Designing a minibinder for an archaeal glutaredoxin domain

This site on an archaeal glutaredoxin domain-containing protein poses a mixed chemical problem. A helix presents greasy and aromatic side chains among positively charged lysines, while nearby loops offer an aspartate and exposed backbone groups. A helical minibinder must cover the nonpolar surface without leaving buried polar groups unpaired.

Target sequence: MKKTILFVMPSCDKCIDIKRYFDEKNISYKLYNIATIEGMDEFKRIYNKIKDQIKHNPDGSVCIPVVLFFDDKENLINAANSLDEVKRITEHASLRELNQG

Starting binder: QSEREELIAIFRRLRESGLMDEAEEALMKFVLLHYLKENPERLREVVEEAKSMSNKEVLEMLRRIKYEYVREYEQ

Predicted complex (target, then binder):
């Protein structure tokens, strides 16, 4: 089964926009708040797998939000750090499904 | 501005000491720089306090501040 993960932080307007988009499109996702122990632990667990595909700021910090799209074999298909990137990924996938029909 | 750079150097200090891994640095740095941008007096205090602390004490202080941020958001 495909899996979508969204990492957020408190007081993050860009995170709220992505949550709203996913909810409006009925896209299932797992939500982690990176300020919590659980969110930090999950991010640490997968970081080496994803670090070359997610955006970092010049100071070395990770750009939040982080959205990860995995296939049903747990391979990372795409990563996004903004709503515009998320839209391109999910809308492109929908167009391919229609064209294949 | 200079306090922001001093906080970044504190993360480098913790990385070089082996107390913080790459993933924690990347996340904690973002969370704390974001939080402390709105709290410049708190940032100044953190930077000054770190000068007299061991690396382990600094790490615990930064983790405590992260948890304070979570608590404030949830209330």
């Amino acid at each position: 089964m495909k899996k979508t993960i969204l990492f957020v932080m408190p007081s993050c307007d860009k995170c709220i926009d992505i949550k709203r988009y996913f909810d409006e499109k009925n896209i299932s996702y797992k939500l982690y708040n990176i300020a919590t122990i659980e969110g930090m632990d999950e991010f640490k667990r997968i970081y080496n797998k994803i670090k070359d595909q997610i955006k970092h700021n010049p100071d070395g910090s990770v750009c939040i939000p982080v959205v990860l799209f995995f296939d049903d074999k747990e391979n990372l298909i795409n990563a996004a750090n903004s709503l515009d990137e998320v839209k391109r990924i999910t809308e492109h996938a929908s167009l391919r499904e229609l064209n294949q029909g | 501005q200079s306090e922001r750079e001093e906080l970044i150097a504190i993360f480098r200090r913790l990385r070089e000491s082996g107390l913080m891994d790459e993933a924690e640095e990347a996340l904690m740095k973002f969370v704390l720089l974001h939080y402390l941008k709105e709290n410049p007096e708190r940032l100044r205090e953190v930077v000054e306090e770190a000068k007299s602390m061991s690396n382990k004490e600094v790490l615990e202080m930064l983790r405590r501040i992260k948890y304070e941020y979570v608590r404030e958001y949830e209330q």

All structures and binding changes here are computational predictions, not experimental observations. Each candidate is made from, and compared with, the best design so far, called the template. Every change is to the binder.

1. Problem: What does Ala23→Ser + Leu33→Ile + Tyr67→Arg, in helices 2 and 4, do to the starting design? Solution: Predicted binding is reduced, and the template stays. Ala23 rests against target Lys44 and Tyr47, Leu33 grazes target Asp59, and Tyr67 has no steady partner. The candidate cannot be placed reliably on the target. A hydroxyl may suit position 23 poorly, but the changes cannot be separated.

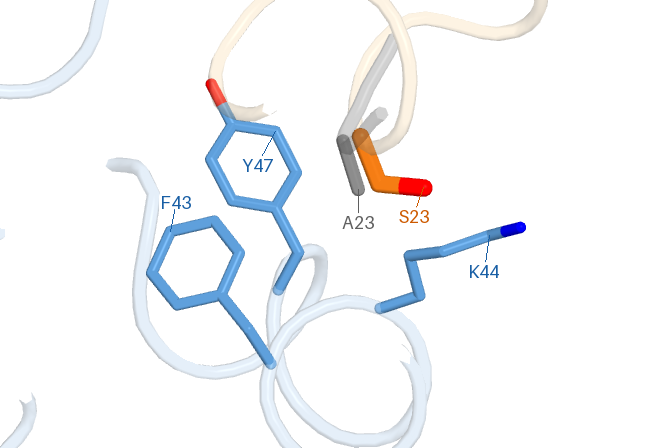
Ala23→Ser beside target Phe43, Lys44 and Tyr47, with the old side chain gray, the new one orange and target residues blue. These views use one predicted model apiece and draw its polar contacts as dashes; the text follows the consensus of the predictions, so the two can differ.

2. Problem: How does Tyr69→Ile in helix 4 fare? Solution: Predicted binding is essentially unchanged, so the template is kept. Tyrosine lies against target Met9 and Pro10 and hydrogen-bonds to the Pro10 backbone, whereas isoleucine makes no lasting contact. Those interactions appear dispensable.

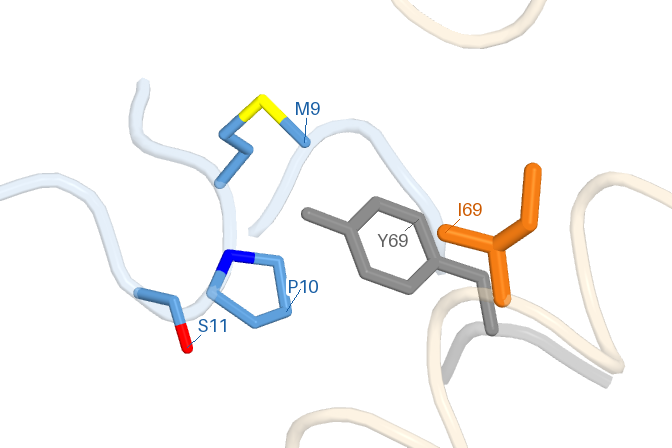
Tyr69→Ile near target Met9, Pro10 and Ser11.

3. Problem: What follows from Glu24→Pro in helix 2? Solution: The change is computed to be unfavorable and is dropped. Glutamate lies along target Met40 and Lys44, forming a salt bridge with the lysine. Proline removes that charge and may distort the helix, and no dependable bound arrangement emerges.

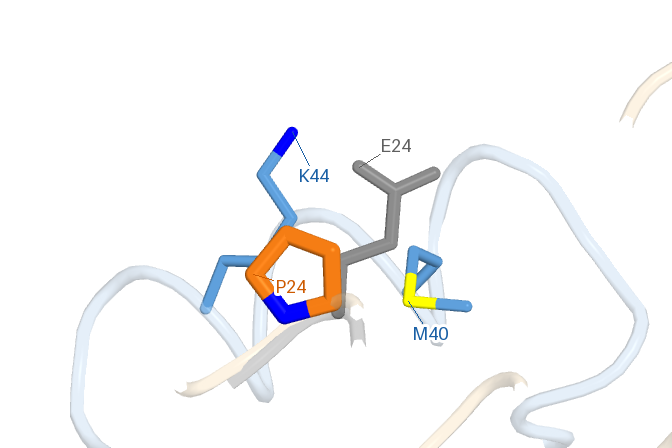
Glu24→Pro near target Met40 and Lys44.

4. Problem: What is the effect of Phe30→Ala, midway along helix 2? Solution: Predicted binding is improved, making this the template. The ring touches target Met9, Ser61 and Ile64, while alanine meets target Val62 instead. Binder His34 also gains a hydrogen bond to the backbone of target Ser11. The smaller residue plausibly lets the helix settle better against these loops.

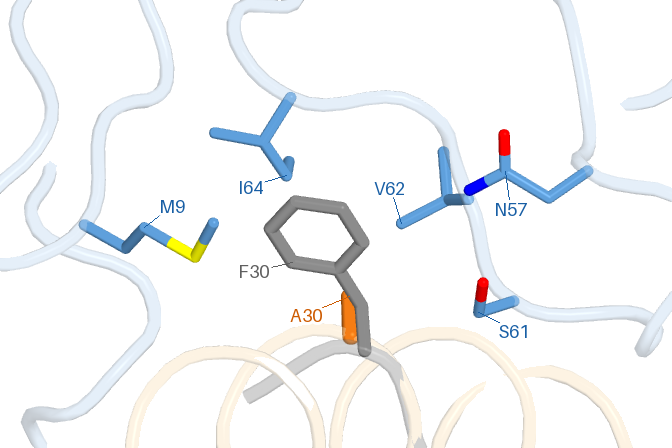
Phe30→Ala among target Met9, Ser61, Val62 and Ile64.

5. Problem: How does Ala26→Trp in helix 2 compare? Solution: It is computed to be unfavorable, and the template stands. Tryptophan keeps alanine's backbone hydrogen bond to target Val62 and spreads over target Tyr47, Lys51, Ile54, His56 and Val62. However, binder Glu22 loses its salt bridge to target Lys51, hydrogen-bonding to Tyr47 instead. The large ring may crowd its neighbors despite the added contact.

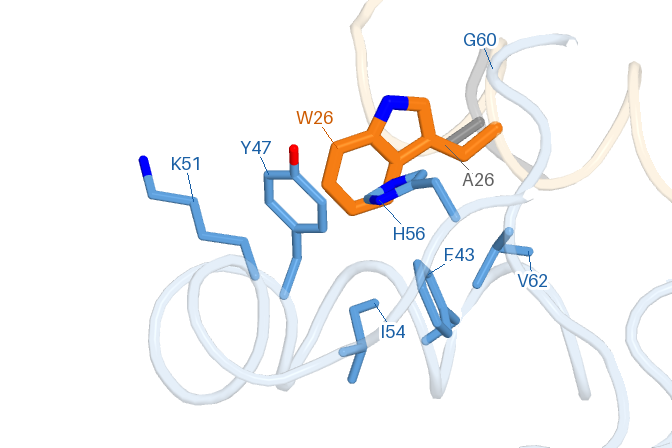
Ala26→Trp among target Tyr47, Lys51, Ile54, His56 and Val62.

6. Problem: What about Ala26→Gln + His34→Lys + Tyr67→Asn, spanning helices 2 and 4? Solution: The combination is computed to be favorable and becomes the template. Gln26 retains the backbone bond to target Val62 and adds hydrogen bonds to target Tyr47 and His56. Lys34 keeps histidine's links to target Met9 and Ser11 but not Pro10, while Asn67 gives up contact with target Ile37. The Glu22 salt bridge disappears here too, so its loss alone is unlikely to explain the tryptophan result. No single change can take the credit.

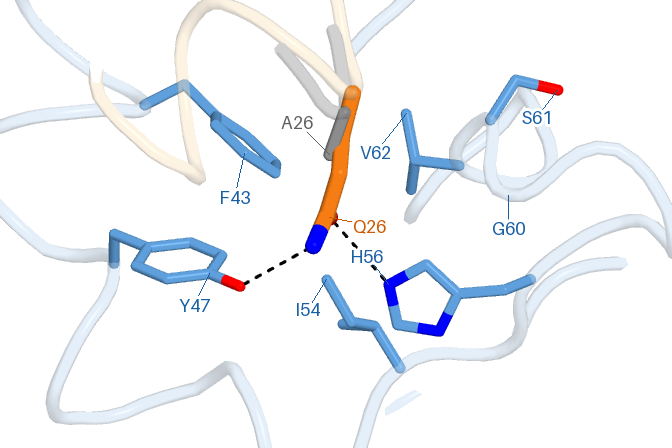
Ala26→Gln near target Tyr47, His56 and Val62.

7. Problem: What happens with Lys29→Arg in helix 2? Solution: Predicted binding is greatly reduced, and lysine stays. Both side chains hydrogen-bond to the backbone of target Asp59 and touch target Ser61. With arginine, though, binder Gln26 loses its bonds to target Tyr47 and Val62 and engages the backbone of target Gly60. The broader guanidinium group may disturb the local fit.

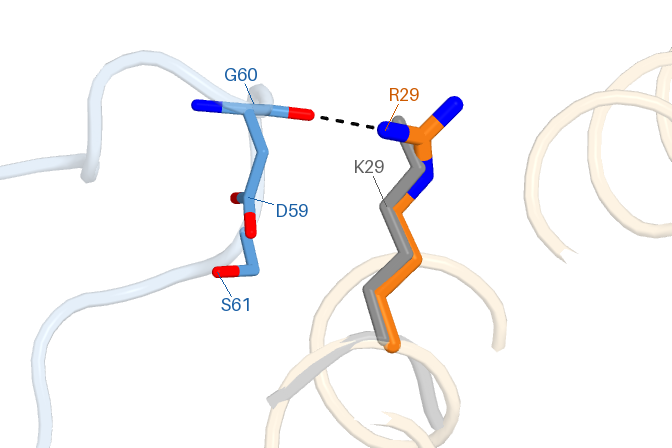
Lys29→Arg beside target Asp59, Gly60 and Ser61.

8. Problem: How does Tyr69→Ile fare in the present template? Solution: This time predicted binding is improved, and the change is carried forward. Tyrosine now touches only target Pro10, and isoleucine does the same, a reasonable nonpolar pairing. The contacts do not explain the gain, but the effect of a change evidently depends on its background.

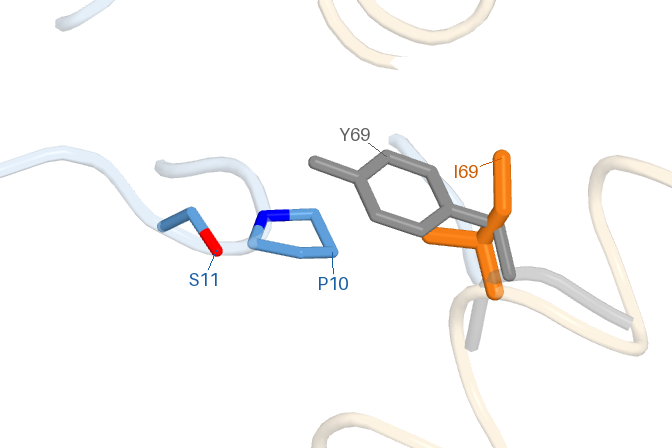
Tyr69→Ile beside target Pro10 and Ser11.

9. Problem: What results from Ala23→Gly + Tyr73→His, in helices 2 and 4? Solution: The pair is computed to be strongly unfavorable and is set aside. Ala23 nestles against target Phe43, Lys44 and Tyr47, and Tyr73 covers target Pro10. The candidate has no trustworthy placement. Losing the methyl group could loosen both packing and helix, though histidine may share the blame.

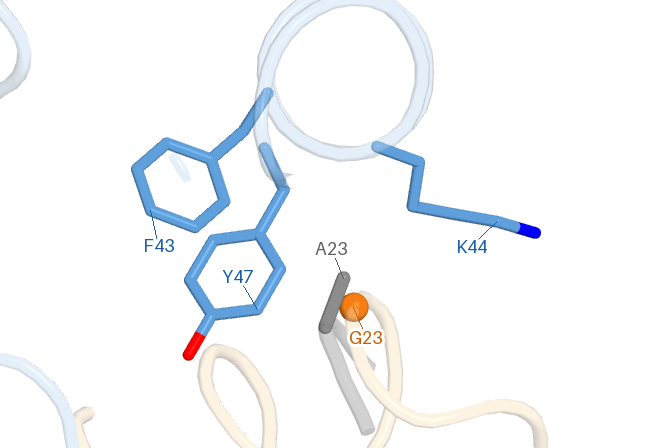
Ala23→Gly near target Phe43, Lys44 and Tyr47.

10. Problem: How does helix 2 respond to Ala23→Phe + Ala30→Glu? Solution: Predicted binding is sharply reduced, leaving the template in place. Again no reliable complex emerges. Phenylalanine may overfill the space by target Phe43 and Tyr47, while glutamate brings charge where Ala30 only brushes target Met9, Ile34, Ser61, Val62 and Ile64. Either could be responsible.

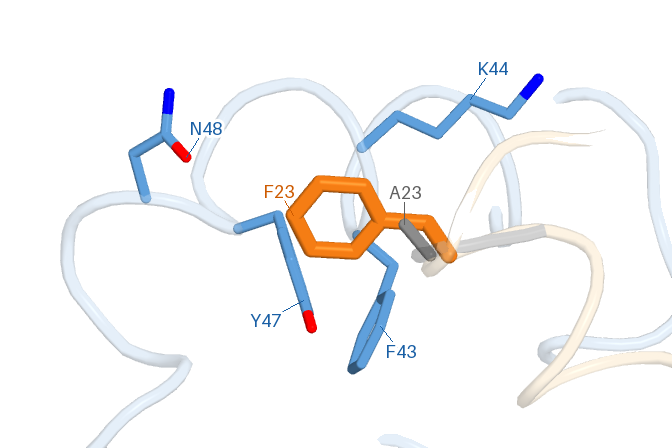
Ala23→Phe, laid onto the template's pose, near target Phe43, Lys44, Tyr47 and Asn48.

11. Problem: What comes of Ile8→Val + Ala30→Arg + Lys66→Gln, in helices 1, 2 and 4? Solution: The set is computed to be highly unfavorable and is discarded. Val8 loses a faint contact with target Asp59, and Gln66 keeps its hold on target Ala35 but leaves Met40. Arg30 presses on target Met9, Ser61 and Val62. The binder also loses Glu24's salt bridge to target Lys44 and Gln26's backbone bond to Val62. Crowding by arginine is a plausible cause, though not isolated.

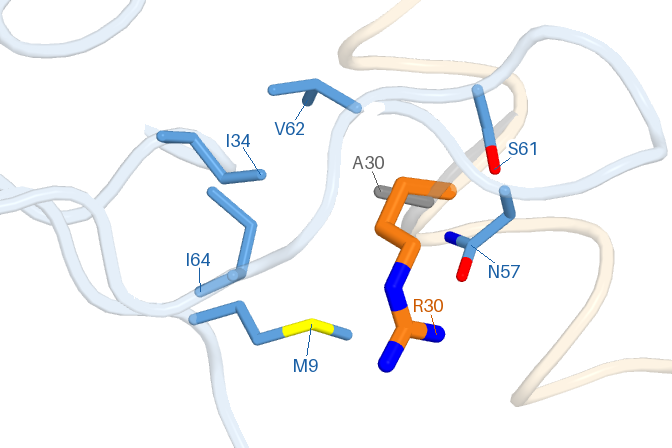
Ala30→Arg among target Met9, Ile34, Ser61, Val62 and Ile64.

12. Problem: What does Glu22→Lys + Tyr73→Phe, in helices 2 and 4, do? Solution: Predicted binding is reduced, so neither change is kept. Lys22 still leans on target Tyr47 but loses glutamate's hydrogen bond to it, and Phe73 covers target Pro10 as tyrosine does. Reversing the charge near the target's lysines seems the likelier cost.

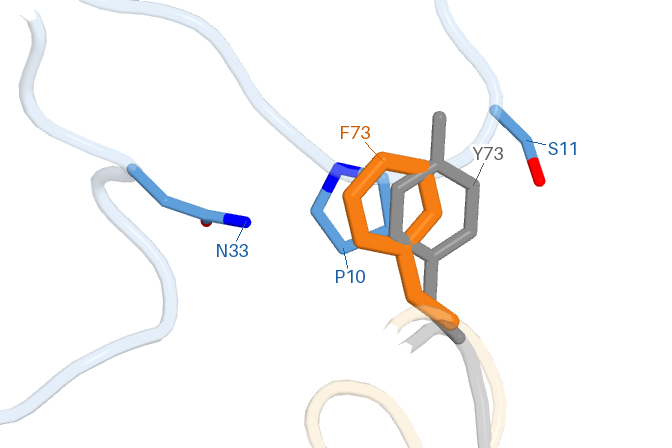
Tyr73→Phe near target Pro10, Ser11 and Asn33.

13. Problem: How does Leu27→Gly + Lys34→Asn + Glu38→Lys, all in helix 2, compare? Solution: It is computed to be favorable and takes over as template. Leucine sits against target Ile34, Met40 and Phe43, whereas glycine only skims the surface. Asn34 stays on target Met9 and hydrogen-bonds to the Pro10 backbone as well as that of Ser11. Lys38 also bonds to the Ser11 backbone, where glutamate had no steady partner. These polar links may outweigh the lost packing, or glycine may itself ease the fit.

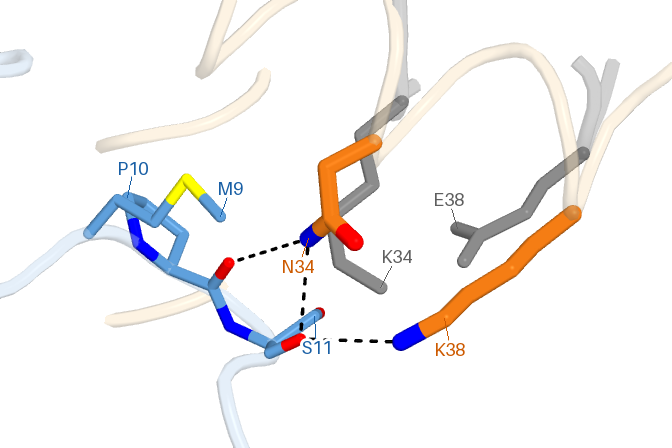
Lys34→Asn + Glu38→Lys beside target Met9, Pro10 and Ser11.

14. Problem: What does Lys29→Arg do in this background? Solution: Predicted binding is reduced, and the template is retained. Arginine keeps the hydrogen bond to the backbone of target Asp59 but no longer packs against that residue. Binder Gln26 again trades target Tyr47 and His56 for Gly60, suggesting that charge alone is not enough at position 29.

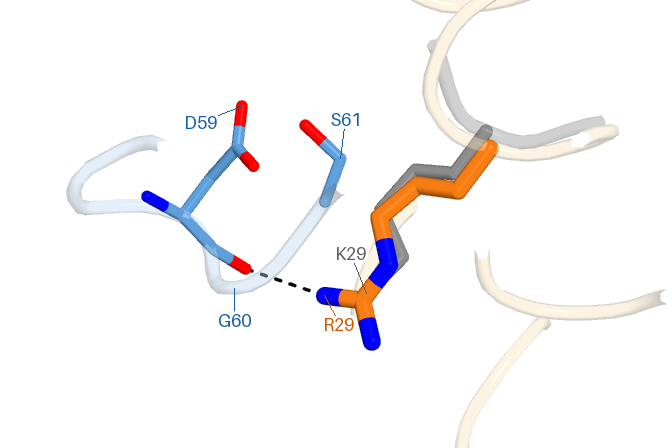
Lys29→Arg near target Asp59, Gly60 and Ser61.

15. Problem: What is the effect of Glu24→Gln + Lys29→Asn in helix 2? Solution: The pair is computed to be very unfavorable and is not adopted. Gln24 still touches target Met40 and Lys44 but cannot form the salt bridge. The shorter Asn29 keeps target Ser61 but loses Asp59, and binder Gln26 shifts again. Both lost charges probably matter, in unknown shares.

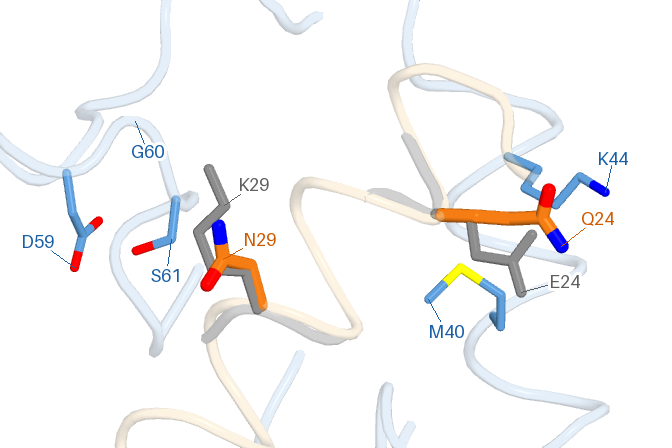
Glu24→Gln + Lys29→Asn near target Met40, Lys44, Asp59 and Ser61.

16. Problem: How does Asp21→Glu, in the loop before helix 2, fare? Solution: Predicted binding is about the same, and aspartate stays. Its salt bridge to target Lys44 gives way to simple packing by glutamate. The retained negative charge may be enough.

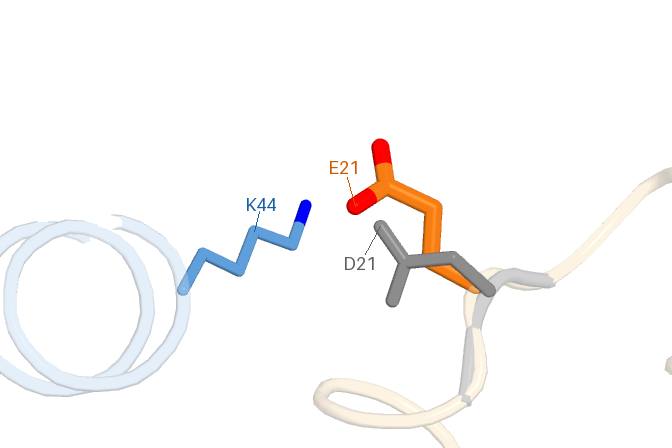
Asp21→Glu beside target Lys44.

17. Problem: What follows from Gln26→Ala + Val70→Ala, in helices 2 and 4? Solution: Predicted binding is improved, and both changes are kept. Ala26 gives up the hydrogen bonds to target Tyr47 and His56 but retains Tyr47 packing and the backbone bond to Val62. Ala70 touches target Ala35 and Thr36, as valine does. Binder Glu22 regains its salt bridge to target Lys51, and Ala30 settles on Val62. Smaller side chains may allow closer seating, although neither change is tested alone.

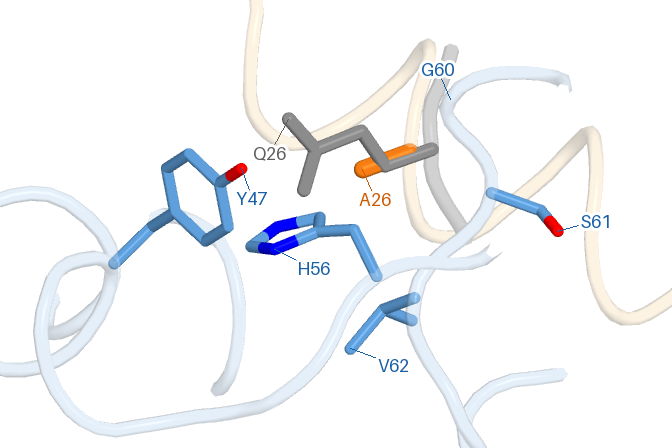
Gln26→Ala near target Tyr47, His56, Gly60, Ser61 and Val62.

This last candidate is the best overall, with a confidently modelled interface and predicted binding greatly improved over the start.

Final binder: QSEREELIAIFRRLRESGLMDEAEEAGMKAVLLNYLKKNPERLREVVEEAKSMSNKEVLEMLRRIKNEIAREYEQ

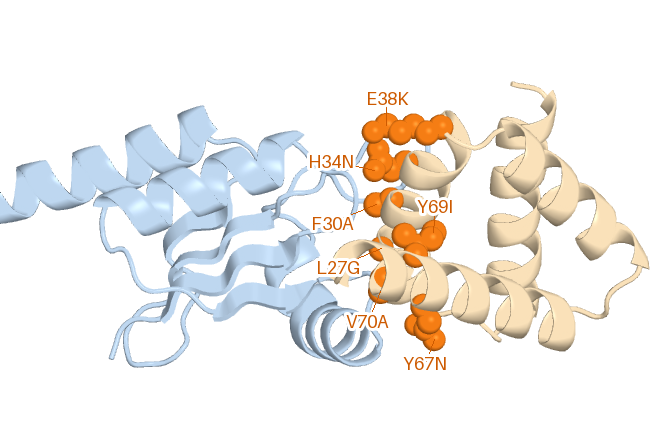
The final complex, with the target pale blue, the binder pale orange and side chains that differ from the start as orange spheres.

The predictions favor a binder whose helix 2 presents small residues to the target: Ala23 against Phe43 and Tyr47, Ala26 with its backbone bonded to Val62, and Ala30 beside that valine. Glycine is accommodated at 27. Around this center, they favor acidic binder residues at 21, 22 and 24 facing target Lys44 and Lys51, and lysine at 29 reaching the Asp59 backbone, with binder Arg4 pairing with that aspartate's charge. Binder Asn34 supplies hydrogen bonds to the backbone of target Pro10 and Ser11. In helix 4, Ile69 and Tyr73 cover target Pro10, while Lys66 and Ala70 meet target Ala35.

The clearest things to avoid, judging from single changes, are large rings at binder positions 26 and 30, proline at 24 and arginine at 29. Combined changes also caution against replacing Ala23, putting charge at 30, or removing the charges at 22, 24 and 29. Across these predictions, fit appears to matter more than sheer amount of contact.